Side-chain replacements in an antibody Fv against a response regulator receiver protein

The starting design was an antibody Fv, with a heavy chain (HC) and a light chain (LC), modelled against a response regulator receiver protein from Pseudomonadota.

Starting design: VH: EVQLVQSGAEVKKPGASVKVSCKASGYFFDYYSIHWVRQAPGQGLEWIGGINRLVDKTYYRRKFQGRVTMTADTSTSTVYMELSSLRSEDTAVYYCARAPRPSTSLPAGLDYWGQGTLVTVSS VL: DVQVTQSPSSLSASVGDRVTITCRSSQSLLNEFGFNRLSWYLHKPGKAPQLLIYDASKRESGVPDRFSGSGSGTDFTLTISSLQPEDFATYYCLQDYELPVTFGQGTKVEIK

Target: MMSKQVLYVEDNEDNVYMLSRRLKRKGWEVDVAFTGEDGVKMASDKAYDLILMDLSLPGIDGWQATQILRDKGVATPIIALSAHAMQEHIDQAISAGANDFDSKPVDFTRLLEKMSKLGE

A model of the two together, with the target as the first chain:
């Protein structure tokens, strides 16, 4: 039985540790990128079912990483994650090519529902 | 506080092997790569290789390929470098060093270094 | 392999002098994301090397302001604006644009 594969792009080590463990318990295979650059490289080199893209990243940010992936023709569903859920930030994420948006701190039940719908 | 503490000095004969340890503390061990660099007497710094636990990869400089093995033990937060078929030109101080942030690719510098381990190879 | 070559191999200077060390790469170190993959280190006998500059121009935390890095592509410079007694050491550049990761041959800065 093949597990769903998600790429989680997040620079905060505590967030990575906590969310990855919860997702693995729900049957996801989780790969992690700690920078937007690594996220772009990994998502370009491997076919994931879904990408969780934190917008506040060192180096290139999550908006830039999302745009670069779309410019490279990567169609993988992307959920943008941000502590700043102002409409302008949501609009920018969707304009860059994200398929959905969710706020931080993460509501795990809500996020998992979005992941299940998009990762089909 | 990030620290890298290496095993003590070693004296070896040509043809033997040496295994140097590097115990890490103060950070998420599996997220950061560890690299090995040596300096022979009167010479500059030379990268030997690295281990990236995040992607389960090891990297070796071509001249050491076949003689070097790098392993890690997450339960003790320790990286090992084993160099076999030792020659007198392998006499050097061996350093472990950490990449400054988690990455799936090459290091973006080396921010914390172990104290160094002198390996002397003599007849 | 990417080769990096430092110049000069050694220099003598007095406290207070401005010191300039160059590092030239055999190919561009500017990656697709706009980062120059070069770092600078200070190394004293009996001590571990110390990171000074990363991404060609960014100063590592705790490194004095007198150290600065510049350059892009193939030509890079480490500058010490006013040499201090503790700055007498050997300096190395390092490229990590591609494997194998390579150091320059070093520049020894000695007191006059």
């Amino acid at each position: 039985m093949m597990s769903k594969q998600v790429l989680y792009v997040e620079d905060n080590e505590d967030n990575v540790y906590m969310l990855s463990r919860r997702l693995k318990r729900k049957g996801w295979e989780v790969d992690v990128a700690f920078t937007g650059e690594d996220g772009v490289k990994m998502a370009s080199d491997k076919a994931y079912d879904l990408i969780l893209m934190d917008l506040s990243l060192p180096g290139i940010d999550g908006w830039q990483a999302t745009q670069i992936l779309r410019d490279k023709g990567v169609a993988t569903p992307i959920i943008a994650l941000s502590a700043h859920a102002m409409q302008e930030h949501i609009d920018q994420a969707i304009s860059a090519g994200a398929n959905d948006f969710d706020s931080k701190p993460v509501d795990f039940t809500r996020l998992l529902e979005k992941m299940s719908k998009l990762g089909e | 506080e990030v620290q890298l503490v290496q095993s003590g000095a070693e004296v070896k004969k040509p043809g033997a092997s040496v295994k140097v340890s590097c115990k890490a503390s103060g950070y998420f061990f599996d997220y950061y790569s560890i690299h090995w660099v040596r300096q022979a007497p009167g010479q500059g710094l030379e990268w030997i290789g690295g281990i990236n636990r995040l992607v389960d990869k090891t990297y070796y400089r071509r001249k050491f390929q076949g003689r070097v093995t790098m392993t890690a033990d997450t339960s003790t937060s320790t990286v090992y470098m084993e160099l076999s078929s030792l020659r007198s030109e392998d006499t050097a101080v061996y350093y472990c060093a950490r990449a400054p942030r988690p990455s799936t690719s090459l290091p973006a510098g080396l921010d914390y270094w172990g104290q160094g381990t002198l390996v002397t190879v003599s007849s | 392999d990417v080769q990096v070559t430092q110049s000069p191999s050694s220099l003598s200077a007095s406290v207070g002098d401005r010191v300039t060390i160059t590092c030239r790469s055999s190919q561009s170190l500017l990656n697709e994301f706009g980062f120059n993959r070069l770092s600078w280190y200070l190394h004293k006998p009996g001590k571990a090397p110390q990171l000074l500059i990363y991404d060609a121009s960014k100063r590592e935390s705790g490194v004095p302001d007198r150290f600065s890095g510049s350059g892009s592509g193939t030509d890079f410079t480490l500058t010490i604006s006013s040499l201090q007694p503790e700055d007498f050491a050997t300096y190395y550049c390092l490229q990590d644009y591609e494997l194998p990761v390579t150091f320059g041959q070093g520049t020894k800065v000695e007191i006059k």

Numbering is sequential along each chain. In CDR-H1, HC Phe28, Tyr31 and Tyr32 gathered around target Glu13, on a helix that also presented Val16 and Tyr17. HC Tyr31, Leu54 and Pro102 lay against target Phe34, in a loop. HC Ser103 and Thr104 hydrogen-bonded to target Asp38 on a second helix. In CDR-L1, LC Phe33 and Phe35 covered the area around target Glu37, Gly59 and Ile60, while LC Glu32 formed a salt bridge with target Lys72.

All structures and binding outcomes here were computational estimates, and none was measured.

1. The variant with HC F28Y, Y31F and T104I was predicted to bind better than the starting design. The new hydroxyl of HC Tyr28 allowed a hydrogen bond to target Asp14, and HC Phe31 added contact with target Tyr17. In CDR-H3, HC Ile104 lost threonine's side-chain hydrogen bond to target Asp38 but kept the backbone one, and rested against target Asp38, Lys41 and Met42. The LC Glu32 salt bridge disappeared. The gains apparently outweighed the losses, although no single replacement could be credited. All three were carried forward.

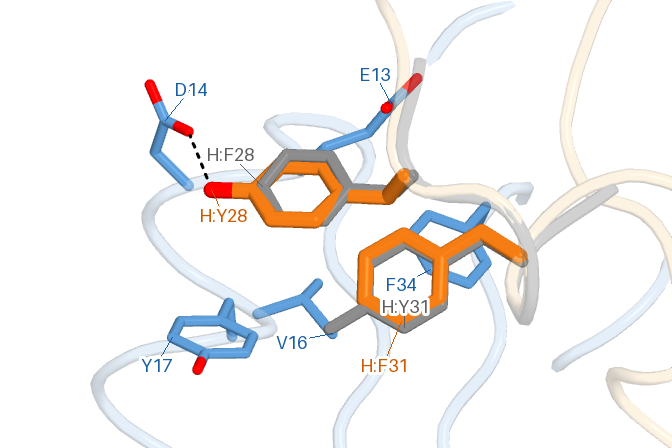
HC Y31F and F28Y beside target Glu13, Asp14, Val16, Tyr17 and Phe34, with old side chains gray, new ones orange and target residues blue. The close-ups each come from a single predicted structure, whose polar contacts are dashed; the text follows the consensus of the predictions, so the two can differ.

2. With HC Y28M, HC R101Q and LC E32D applied, predicted binding fell far below that of the best design so far. No reliable pose emerged. Methionine could not reproduce the hydrogen bond from HC Tyr28 to target Asp14, or its ring contact with target Tyr17. That was a plausible cause, but the other replacements could not be cleared, even though HC Arg101 and LC Glu32 had only grazed the target.

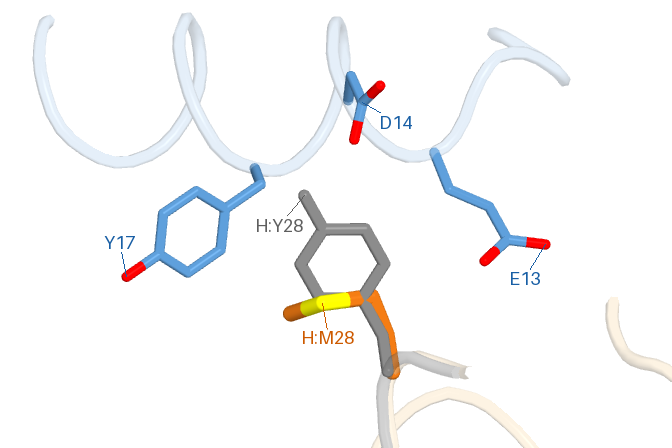
HC Y28M laid onto the earlier design's pose, near target Glu13, Asp14 and Tyr17.

3. For HC Y28F, F31W and R101L, affinity was expected to drop sharply. The Fv could not be placed with confidence. Phenylalanine at HC 28 removed the hydroxyl that reached target Asp14, but the starting design had docked without it. Suspicion therefore fell more on the bulky tryptophan crowding the site near target Val16 and Phe34, or on the loss of HC Arg101 from CDR-H3.

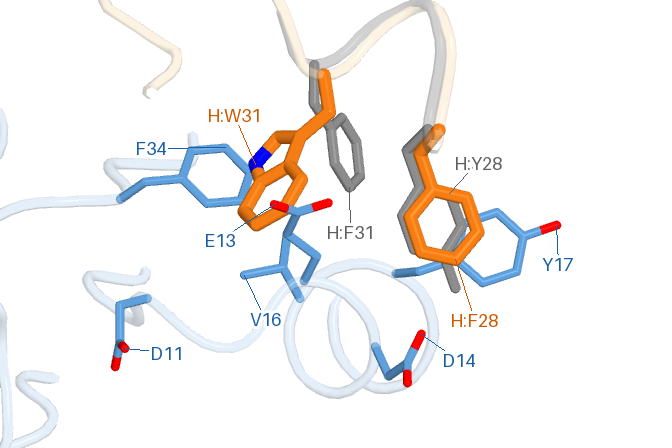
HC F31W and Y28F superimposed on the earlier pose, with target Asp11, Glu13, Asp14, Val16, Tyr17 and Phe34.

4. HC Y32H came back flat on predicted affinity. Like tyrosine, histidine offered a planar ring with a polar group, and it kept both the packing and the hydrogen bond with target Glu13. The replacement was not retained.

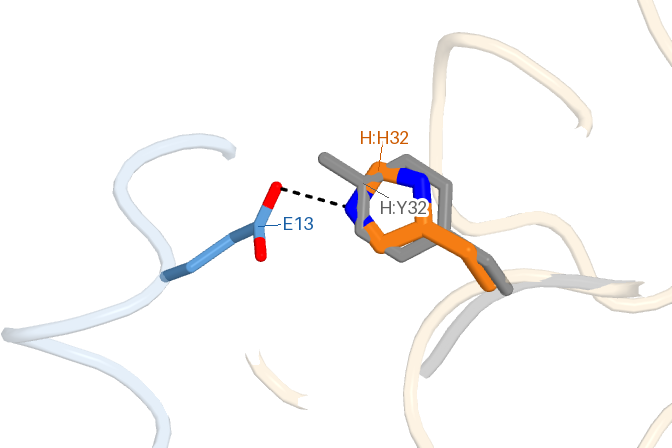
HC Y32H next to target Glu13.

5. The short version for HC F31M, HC R101T and LC F33Q: binding was predicted to be much worse. The model settled on no clear complex. HC Phe31 had touched target Glu13, Val16, Tyr17 and Phe34, and LC Phe33 had covered target Glu37, Val40 and Ile60. Flexible side chains, one of them polar, probably covered these partly hydrophobic patches less well than rings. The share owed to losing HC Arg101 was unknown.

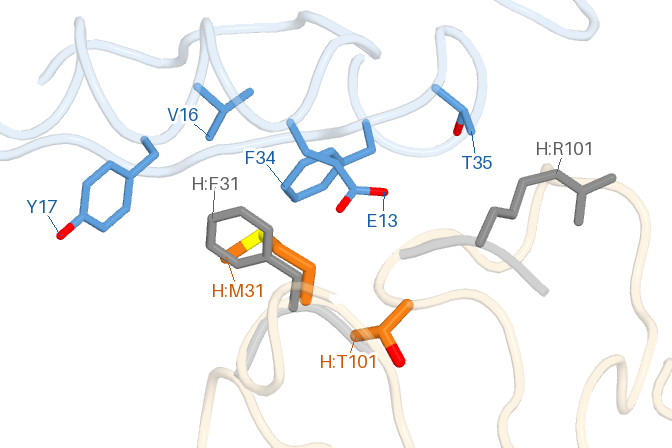
HC F31M and R101T laid onto the earlier pose, among target Glu13, Val16, Tyr17, Phe34 and Thr35.

6. Under LC R37K, the modelled interface became neither noticeably stronger nor weaker. This CDR-L1 position made no persistent target contact with either side chain, and its positive charge was conserved. LC Arg37 stayed.

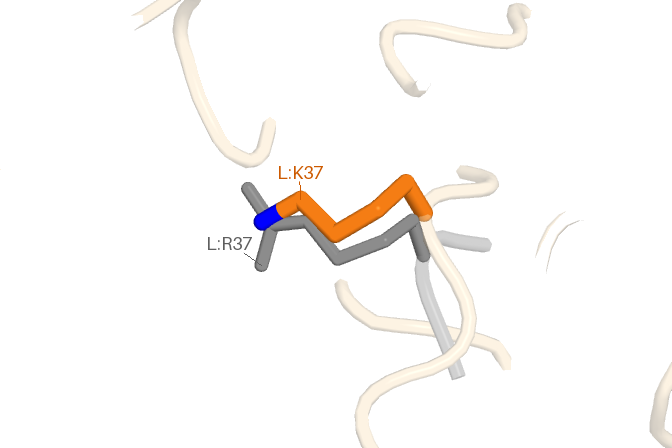
LC R37K, with no target residue close enough to draw.

7. The HC Y28V, F31N and P102V variant was computed to be a far worse binder than the best design so far. Its position on the target was uncertain. Two rings that had lain along the target's Glu13 helix gave way to short side chains, and the proline against target Phe34 was lost. Both reduced surface coverage and a looser CDR-H3 may have contributed.

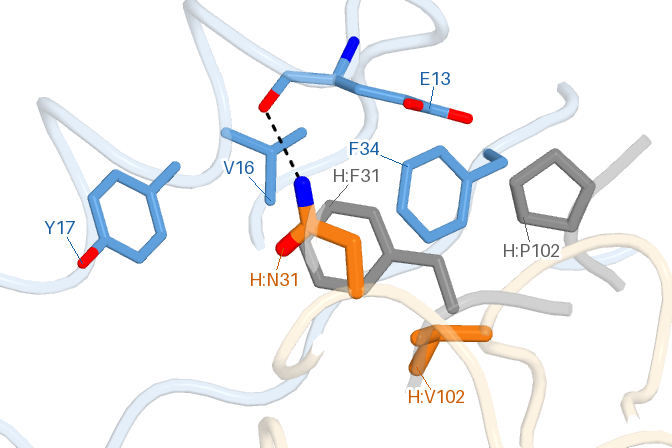
HC F31N and P102V with target Glu13, Val16, Tyr17 and Phe34.

8. With HC I104H, HC S105D and LC F33N applied, predicted binding was greatly reduced. No dependable pose was found. Polar residues replaced the hydrophobic ones at HC 104, against target Lys41 and Met42, and at LC 33, against target Val40 and Ile60. HC Ser105 had just brushed target Asp38, so an aspartate there may also have been repelled.

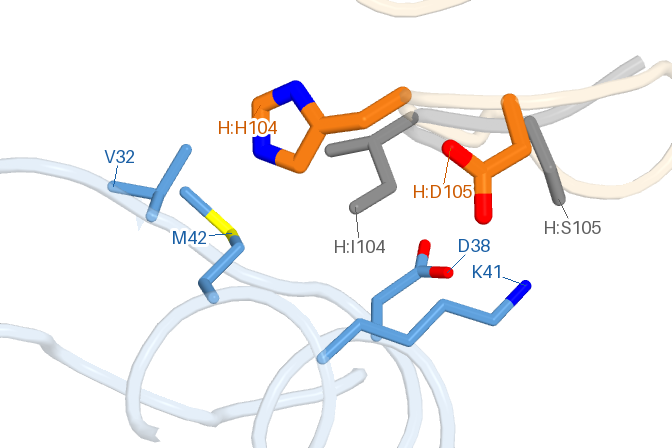
HC I104H and S105D overlaid on the earlier pose, near target Val32, Asp38, Lys41 and Met42.

9. For HC F31N alone, affinity was expected to decrease steeply. This one replacement was enough to leave the complex unresolved. The small, polar asparagine presumably could not span target Glu13, Val16, Tyr17 and Phe34 as phenylalanine had. It could also have accounted for the drop in variant 7, without showing that the other replacements there were harmless.

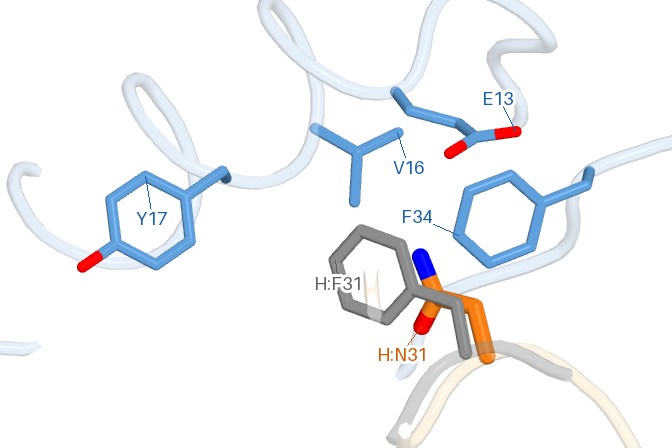
HC F31N laid onto the earlier pose, facing target Glu13, Val16, Tyr17 and Phe34.

10. HC P100R, HC G109A and LC D96Y came back with predicted affinity up. None of these CDR-H3 and CDR-L3 positions held a steady target contact before or after, so their contacts did not explain the gain. An indirect effect on loop shape was possible. All three were carried forward in the new best design so far.

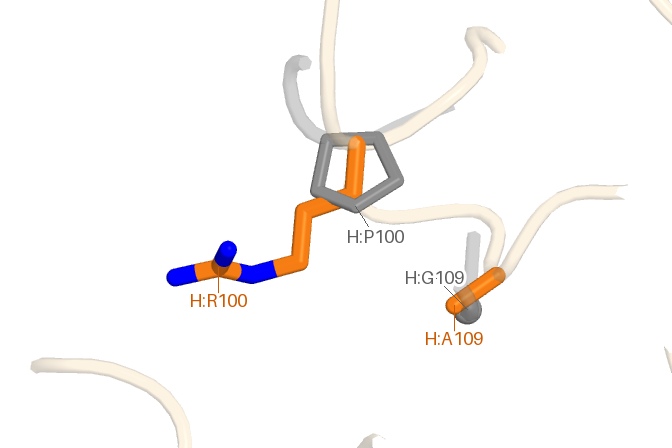
HC P100R and G109A, with no target residue near enough to show.

11. In brief, HC F31K, HC R101Q and LC N31D gave worse predicted binding. HC Lys31 formed a salt bridge with target Glu13 but lost target Val16 and Tyr17. HC Arg101 had by now been resting on target Thr35, whereas glutamine only skimmed target Pro58 and Gly59. LC 31 had no lasting contact either way. Nearby, HC Tyr28 lost its packing on target Asp14 and Tyr17, and HC Tyr32 lost its hydrogen bond to target Glu13. HC Ser105 gained a hydrogen bond to target Lys41 and LC Phe35 reached target Ile60, but the gains apparently did not make up for a loosened CDR-H1.

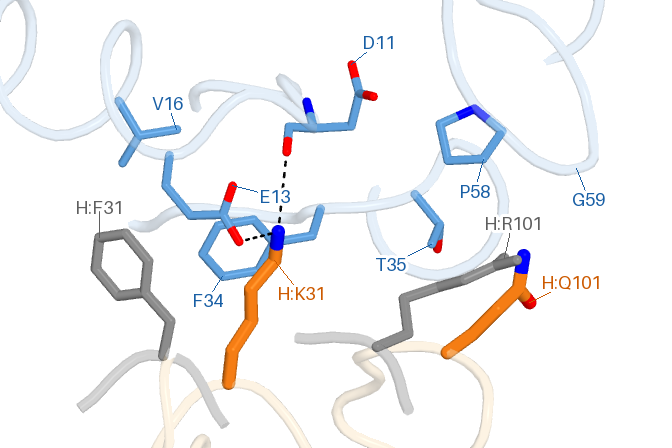
HC F31K and R101Q with target Asp11, Glu13, Val16, Phe34, Thr35, Pro58 and Gly59.

12. Under HC Y28I, the modelled interface became much weaker. Isoleucine touched only target Glu13, giving up the hydrogen bond to target Asp14 and the contact with target Tyr17. HC Phe31 lost target Tyr17 as well. Hydrophobicity alone seemed insufficient at HC 28, where tyrosine offered both a long, flat ring and a hydroxyl.

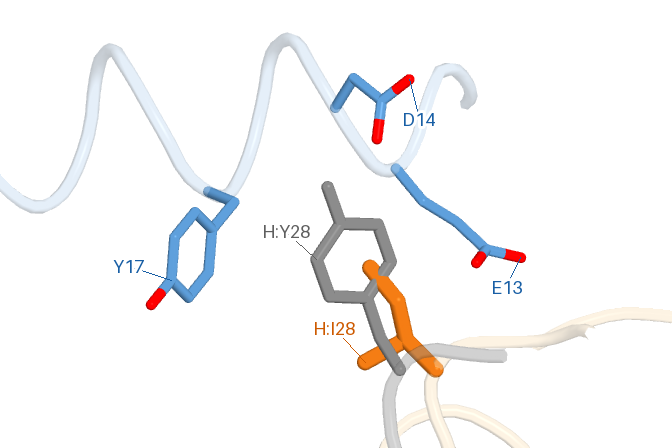
HC Y28I beside target Glu13, Asp14 and Tyr17.

13. The HC P102V variant was predicted to bind far worse than the best design so far. Valine still lay against target Phe34, so the contacts left the drop unexplained. Proline restricts the backbone and may have held CDR-H3 in a shape suited to the target.

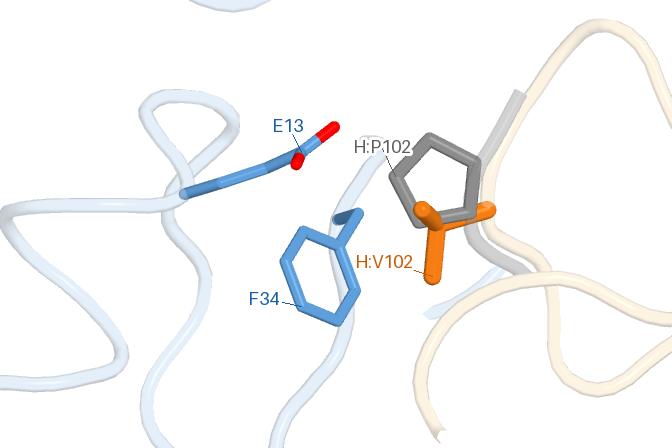
HC P102V near target Glu13 and Phe34.

14. With HC Y32H applied to the best design so far, predicted binding was enhanced. Histidine again preserved the packing and hydrogen bond with target Glu13, and this time LC Phe35 gained contact with target Ile60. The same replacement had been neutral in variant 4, so its benefit may have depended on the loop replacements from variant 10. It was carried forward.

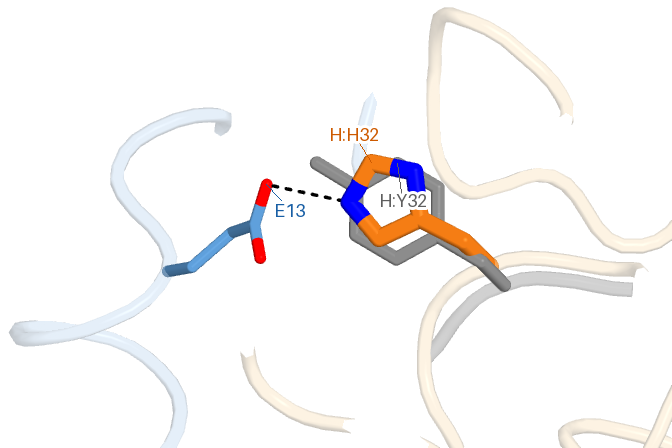
HC Y32H alongside target Glu13.

15. For HC K57E, affinity was expected to fall a long way. The variant had no trustworthy pose, although HC Lys57, in CDR-H2, had made no stable contact that would explain this. Since the target site was rich in acidic residues, reversing a positive charge may have caused longer-range repulsion.

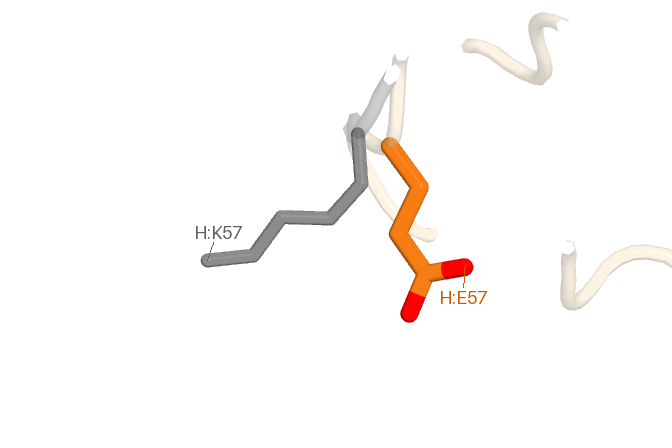
HC K57E laid onto the earlier pose, with no target residue close enough to draw.

16. HC F31L, HC S105Q and LC F33L came back with predicted affinity sharply down. The docking was again indeterminate. Leucine kept HC 31 and LC 33 hydrophobic but lacked the broad ring faces that had met target Tyr17 and Phe34 at one site and target Val40 and Ile60 at the other. Shape may therefore have mattered, though an effect of glutamine at HC 105, previously without steady contact, could not be excluded.

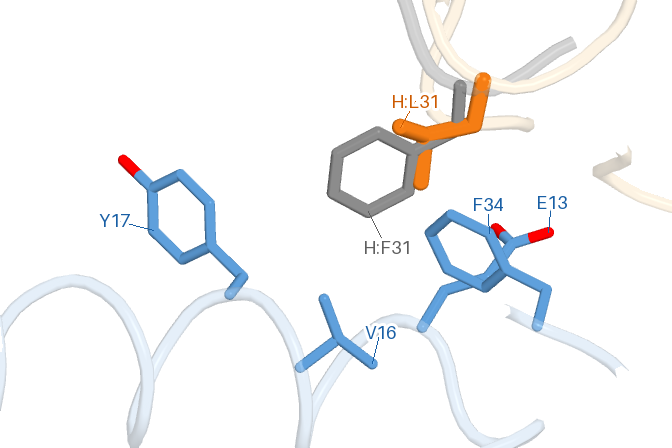
HC F31L among target Glu13, Val16, Tyr17 and Phe34.

17. The short version for HC P107A: little or no predicted change. Neither proline nor alanine engaged the target consistently at this CDR-H3 position. Unlike HC Pro102, this proline seemed dispensable, but the replacement was not carried forward.

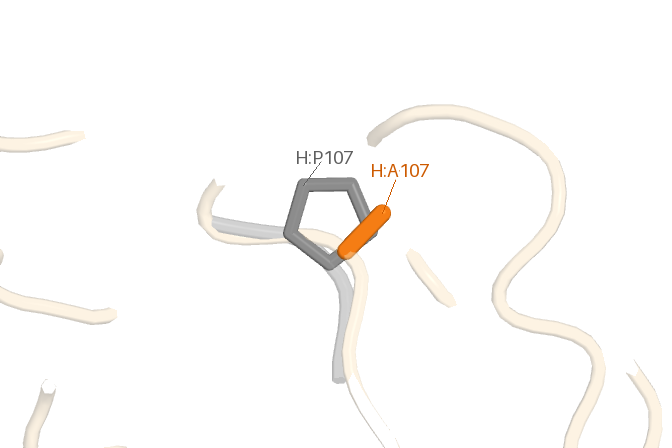
HC P107A, with no target residue within drawing range.

The best design overall was variant 14, which was predicted to bind far better than the start and had a confidently modelled interface. It carried HC F28Y, Y31F, Y32H, P100R, T104I and G109A, together with LC D96Y.

Final design: VH: EVQLVQSGAEVKKPGASVKVSCKASGYYFDFHSIHWVRQAPGQGLEWIGGINRLVDKTYYRRKFQGRVTMTADTSTSTVYMELSSLRSEDTAVYYCARARRPSISLPAALDYWGQGTLVTVSS VL: DVQVTQSPSSLSASVGDRVTITCRSSQSLLNEFGFNRLSWYLHKPGKAPQLLIYDASKRESGVPDRFSGSGSGTDFTLTISSLQPEDFATYYCLQYYELPVTFGQGTKVEIK

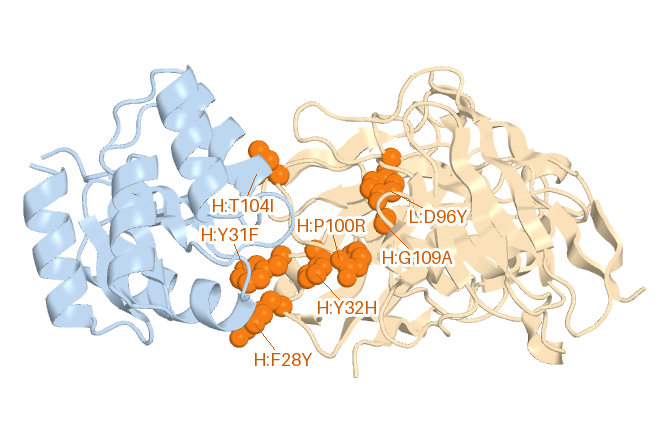
The whole final complex, with the target pale blue, the binder pale orange and side chains that differ from the start as orange spheres.

Against this target, the predictions favored a cluster of rings on the Glu13 helix. HC 28 did best as tyrosine, reaching target Asp14 and Tyr17. HC 31 did best as phenylalanine, spanning target Val16, Tyr17 and Phe34. HC 32 suited a ring able to hydrogen-bond to target Glu13, with histidine matching or beating tyrosine. Target Phe34 was also met by HC Leu54 and by HC Pro102, where proline was strongly preferred to valine.

On the second helix, the favored design hydrogen-bonded to target Asp38 through HC Ser103 and the backbone of HC Ile104, whose hydrophobic side chain met target Met42. LC Phe33 and Phe35 supplied aromatic cover around target Glu37 and Ile60, and HC Arg101 ended in a salt bridge with target Asp11. Every variant that removed HC Arg101, HC Ile104 or LC Phe33 fared worse, though always with other replacements present.

The predictions argued most directly against a small polar residue at HC 31, a branched aliphatic one at HC 28 or HC 102, and an acid at HC 57. They also favored attention to positions without steady target contact, since replacements there moved computed binding in both directions.